Tuning a minibinder against a Cedecea helix-turn-helix protein

The target was a helix-turn-helix domain-containing protein from an uncultured Cedecea species, and the sequence used may be just one domain of it. The site was a helical surface, largely hydrophobic with polar residues mixed in.

Target sequence: MNDRQIIDDRLNMLMSSYFKSKRLERGLTGKQMGKLLCVSQQQISRYERGETVIPLSFMVFFLNSYAFNLNDFFDYISNGIAARYNLEVDDDYPCLNTGLPPYARM

Starting binder, 66 residues: ESPVEKALRFFIARLEEAAASGSKSAFARSKIRIQRKFAKELLEVLPPELKKLRADGERVLAEFPN

The predicted pose of the binder on its target:
């Protein structure tokens, strides 16, 4: 697996995690989120489990609707990607970013 | 201003900062790739009447042609 695929898989995992975390932070049910985004509750569950990719437009619409900051969102994504690189580099910050197995997305 | 417009302006600004910075680290390149991906996705759903914002998005993406 190449770095692009591993980063894309990591990105989807981070998106799903952030989406669920912020839904719970506002006390929203999957049903309420489905009404906001005009999708079924089952589709919200698929987004949150990472079974389907959350459209960025849906993410930014949700974040804006509930007064979440886009900068915080992108910091979360950036830090999650940085953590991926740091996992591949030992504590002296050597050299390698070889990727994660797909199952590590969870 | 719509959430798509706000988000696109945000990512254009981030890409402009990246171009000015000149950082070439693997992490910086990964961030640019993600920012470009997000900007492209937002351009795909941007209303066609927002011609100035579309042009700004296309301009900044051309600075990172891959």

The binder's first helix lay against target residues including Val60, Phe61, Asn64, Leu70 and Phe74. Its second helix reached Leu11, Leu56 and the target's stretch from Phe73 to Ala82. Each variant was made from the best design so far, called the parent, and compared with it. All structures and binding outcomes here are computed predictions, with no measurements behind them.

1. With valine in place of Pro3 and arginine in place of Lys6, the target was predicted to be engaged worse than by the parent. In the first helix, Val3 kept proline's contacts with the target's Val60 and Asn64 but lost Phe61, while Arg6 preserved the hydrogen bond to Asn64. The second helix also shifted its contacts, with binder Ile34 losing target Ile77 and binder Phe38 losing target Phe73. That looser hydrophobic packing may have been the cost, though neither mutation could be blamed individually.

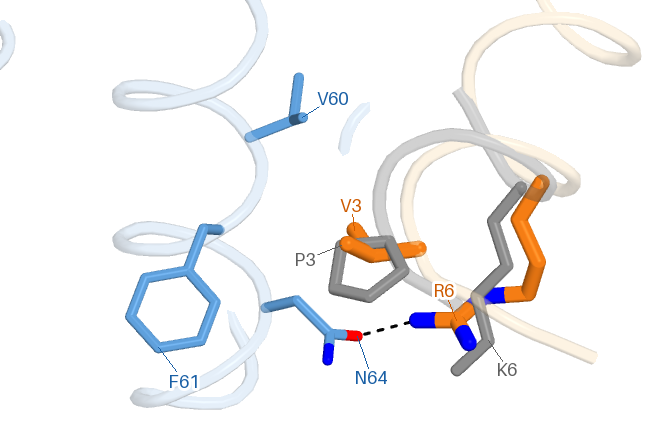
Valine in place of Pro3 and arginine in place of Lys6 near target Val60, Phe61 and Asn64, with old side chains in gray, new ones in orange and target residues in blue. Each close-up shows one of several predicted models, with close polar atoms joined by dashes; the discussion ignores those that don't recur across predictions.

2. The variant with alanine in place of Gln35 showed better predicted binding. Both side chains rested against the target's Phe74 from the second helix. Alanine supplies a small nonpolar surface and favors helices, so it may have suited the aromatic ring better than a long polar side chain did. Elsewhere, binder Phe27 gained target Asn79, and binder Phe38 lost Phe74. This variant became the parent.

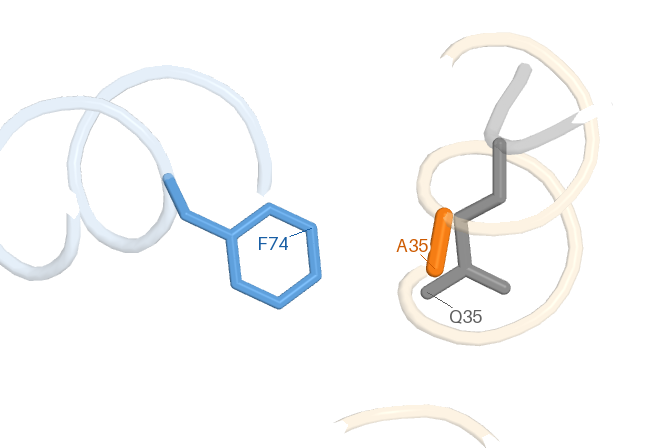
Alanine in place of Gln35 beside target Phe74.

3. Once alanine was introduced in place of Ser30 and methionine in place of Val45, the binder became neither tighter nor weaker in the prediction. Ala30 settled against the target's Ser78, Ile81 and Ala82, which serine had only grazed, and the longer Met45 made firmer contact with target Ser57. Binder Lys31 lost target Ser78. The added packing brought no clear benefit, and the parent stayed.

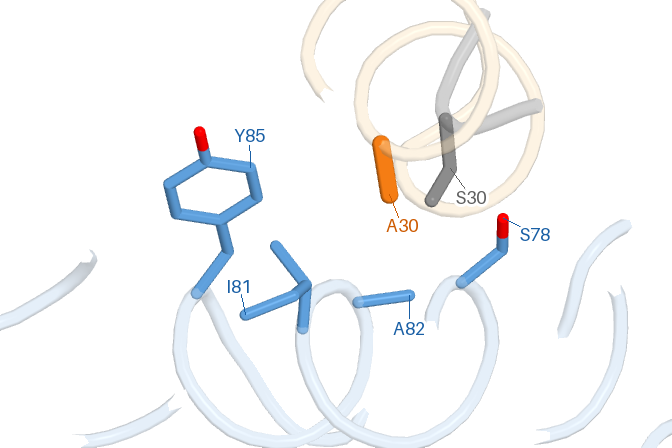
Alanine in place of Ser30, with target Ser78, Ile81, Ala82 and Tyr85.

4. With valine in place of Pro3, this time alone, the target was engaged about as well as by the parent in the model. Valine again touched the target's Val60 and Asn64 and missed Phe61, so that loss seemed tolerable. This pointed to Arg6, or the pairing, as the trouble in the first variant, although the parent had changed since then. The mutation was not kept.

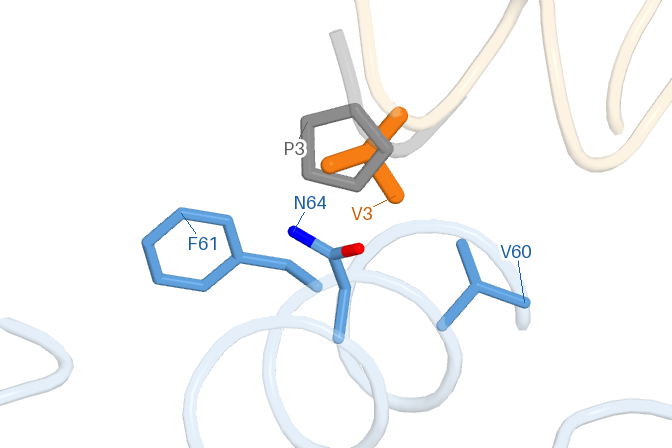
Valine in place of Pro3, with target Val60, Phe61 and Asn64.

5. The variant with methionine in place of Phe38 and tyrosine in place of Leu42 showed far poorer predicted binding. In the parent, Phe38 sat among the target's Leu11, Leu56, Phe73 and Ile77, and Leu42 also leaned on Leu56. The variant could not be placed on the target with confidence, leaving no new contacts to trust. Losing a rigid ring from that hydrophobic cluster was a plausible cause, as was crowding by the tyrosine.

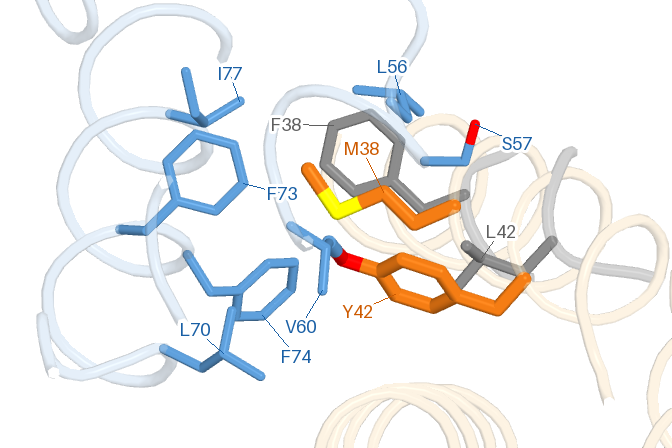
Methionine in place of Phe38 and tyrosine in place of Leu42, with target residues including Leu56, Phe73 and Ile77.

6. Putting serine in place of Ala7 left predicted binding about where it was. Serine lay against the target's Val60, just as alanine had in the first helix. The two are close in size, which may explain why a hydroxyl was tolerated beside a nonpolar residue. Alanine was retained.

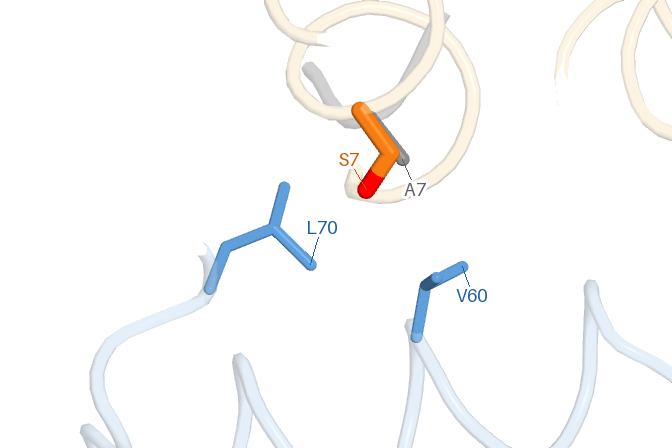
Serine in place of Ala7, with target Val60 and Leu70.

7. With glycine in place of Phe11, the modelled binder engaged the target far worse than the parent did. Phe11 had pressed against the target's Phe74, whereas glycine made no lasting contact. Binder Phe38 picked up Phe74 but gave up target Leu11. Removing the ring probably left a gap in the interface, and glycine's flexibility may also have destabilized the first helix.

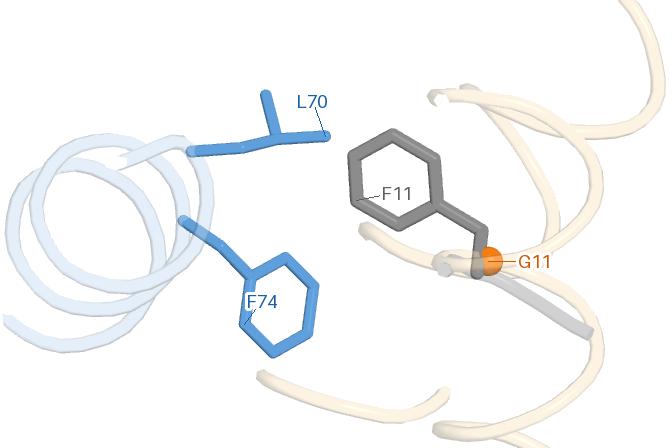
Glycine in place of Phe11, with target Leu70 and Phe74.

8. The variant with lysine in place of Arg29 showed essentially unchanged predicted binding. Neither side chain at this second-helix position held a steady contact with the target, and the swap preserved the positive charge. The parent stayed.

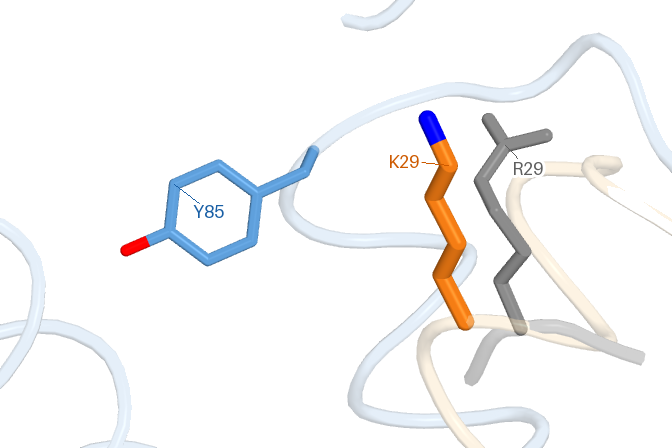
Lysine in place of Arg29, with target Tyr85.

9. Once serine stood in place of Leu42, the binder was predicted to be neither tighter nor weaker. Leucine's packing against the target's Leu56 dwindled to a light touch, while binder Val4 gained target Ser57. Position 42 apparently did not need a large hydrophobic side chain, although this said little about whether tyrosine would fit. Leucine remained in the parent.

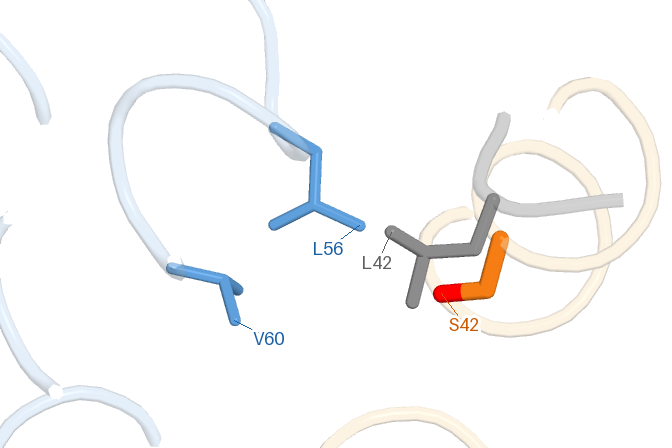
Serine in place of Leu42, with target Leu56 and Val60.

10. With isoleucine in place of Val4, the target was engaged about as well as by the parent, according to the prediction. Valine had only brushed the target's Ser57 and Val60, and the larger isoleucine made solid contact with Ser57. Next door, binder Pro3 lost target Val60 and Phe61, so the gain and loss may have cancelled. The mutation was dropped.

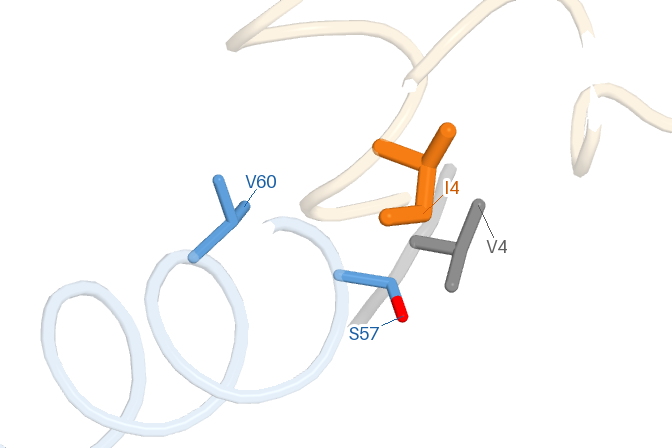
Isoleucine in place of Val4, with target Ser57 and Val60.

11. The variant with isoleucine in place of Phe10 and methionine in place of Arg33 showed better predicted binding. Phe10 had spread across the target's Leu70, Asn71 and Phe74, while Ile10 touched only Leu70. Binder Phe11 now reached target Phe73, and binder Arg14 formed a hydrogen bond to target Asn71 and a salt bridge with Asp75, perhaps using room the ring had vacated. Met33 kept arginine's contact with target Ile7, offering an uncharged partner to that greasy side chain. Binder Phe27 lost target Ser78 and Asn79. Either mutation could have driven the gain, and both passed into the new parent.

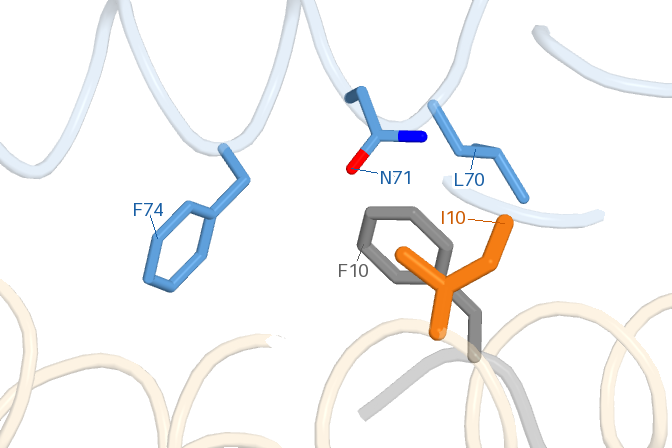
Isoleucine in place of Phe10, with target Leu70, Asn71 and Phe74.

12. Once threonine was introduced in place of Phe38, the binder became a far weaker one in the prediction. No reliable bound arrangement emerged. A short, partly polar side chain presumably could not span the target's Leu11, Leu56, Phe73 and Ile77 as the ring had. This single mutation showed that Phe38 mattered in its own right, consistent with the earlier variant that carried methionine here.

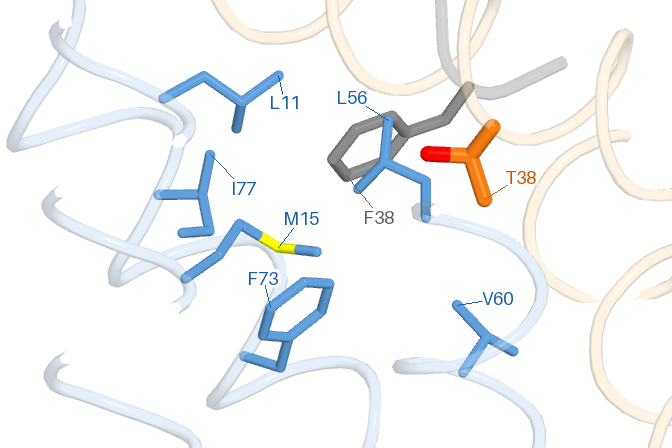
Threonine in place of Phe38, with target Leu11, Met15, Leu56, Val60, Phe73 and Ile77.

13. With glutamate in place of Phe27 and arginine in place of Ala35, the target was predicted to be engaged far worse than by the parent. Phe27 had rested on the target's Ala82, but glutamate only skimmed Ala82 and Asn79. Arg35 lost alanine's contact with target Phe74, and binder Phe11 lost target Phe73. Both mutations put a charge where a nonpolar contact had been, and either could have done the damage. Trouble with arginine would fit the earlier preference for alanine over glutamine at position 35.

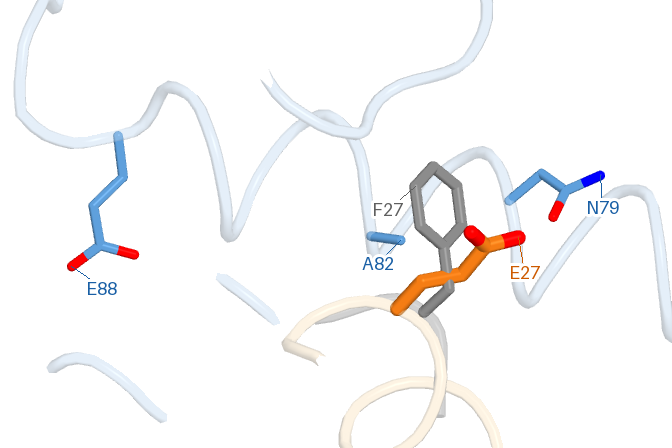
Glutamate in place of Phe27, with target Asn79, Ala82 and Glu88.

14. The variant with leucine in place of Ala18 and arginine in place of Met33 showed poorer predicted binding. Position 18, in the first helix, made no steady target contact with either residue, and the restored Arg33 still touched target Ile7. Binder Ser30 lost target Ile81, while binder Lys31 gained a salt bridge to target Asp75 and hydrogen bonds to Ser78 and Asn79. Those polar additions were not enough. The result hinted that methionine suited position 33 better, but Leu18 could also have been responsible.

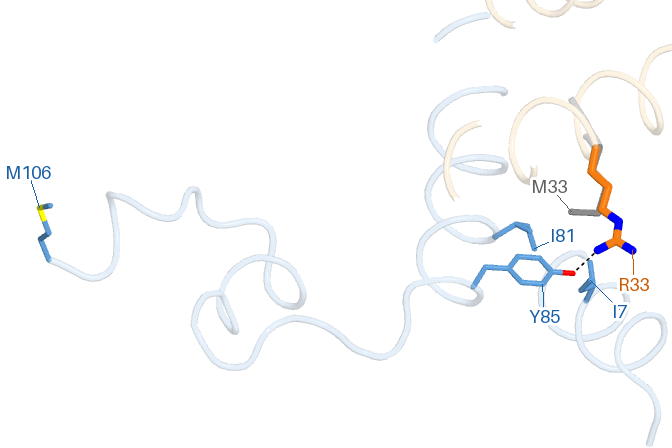
Arginine in place of Met33, with target Ile7, Ile81, Tyr85 and Met106.

15. Once leucine took the place of Pro3, the binder was predicted to be weaker. Leucine kept the contacts with the target's Phe61 and Asn64 and even added Val60, so the contacts did not explain the decline. Since valine had been tolerated in an earlier parent, the start of this helix may prefer a compact side chain.

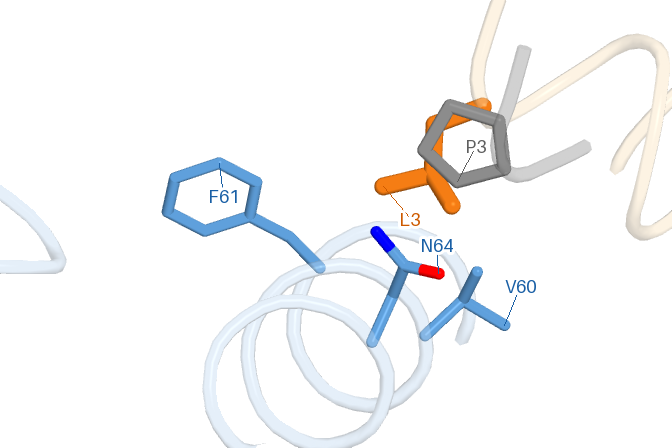
Leucine in place of Pro3, with target Val60, Phe61 and Asn64.

16. With alanine in place of both Ser30 and Lys31, predicted engagement of the target was about the same as the parent's. Ala30 gave up serine's hydrogen bond to the backbone of target Ala82, kept the packing on Ile81 and Ala82, and added Ser78 and Tyr85. Ala31 still touched target Phe74, suggesting that lysine's charge was dispensable here. The parent was kept.

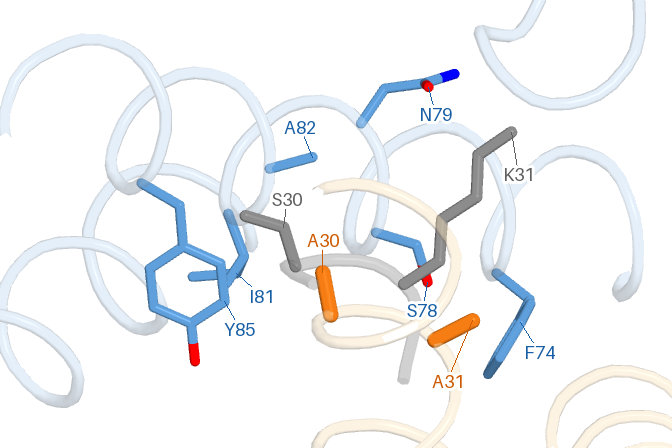
Alanine in place of Ser30 and Lys31, with target Phe74, Ser78, Asn79, Ile81, Ala82 and Tyr85.

The best design was variant 11, carrying isoleucine in place of Phe10, methionine in place of Arg33 and alanine in place of Gln35. It was predicted to bind far better than the starting design, with a confidently modelled interface.

Final sequence: ESPVEKALRIFIARLEEAAASGSKSAFARSKIMIARKFAKELLEVLPPELKKLRADGERVLAEFPN

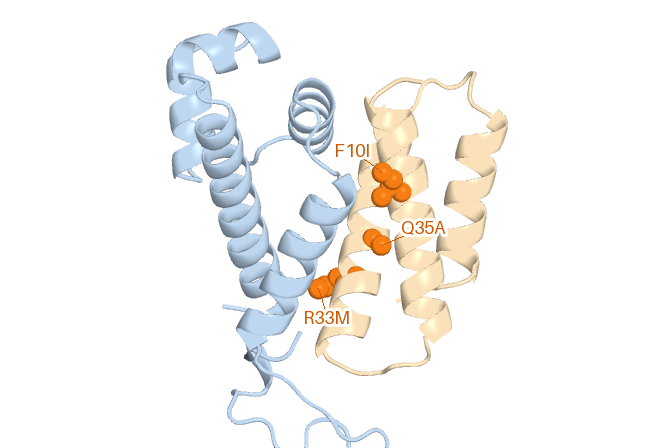
The final complex, with the target in pale blue, the binder in pale orange and the side chains that differ from the start as orange spheres.

For this target, the predictions favored two aromatic anchors on the binder: Phe38 among the target's Leu11, Leu56, Phe73 and Ile77, and Phe11 against its Phe73 and Phe74. Around them, they favored a small alanine at binder position 35 and, as a pair, Ile10 on target Leu70 and Met33 on target Ile7. Binder Ile34 on the target's hydrophobic patch and binder Arg14 reaching target Asn71 and Asp75 completed the picture, though neither was mutated.

The predictions argued against shrinking either anchor, against leucine at binder position 3, and against charging positions 27 and 35 together. Binder positions 4, 7, 29, 30, 31, 42 and 45 each tolerated a substitution, but extra contacts at these spots did not by themselves improve predicted binding.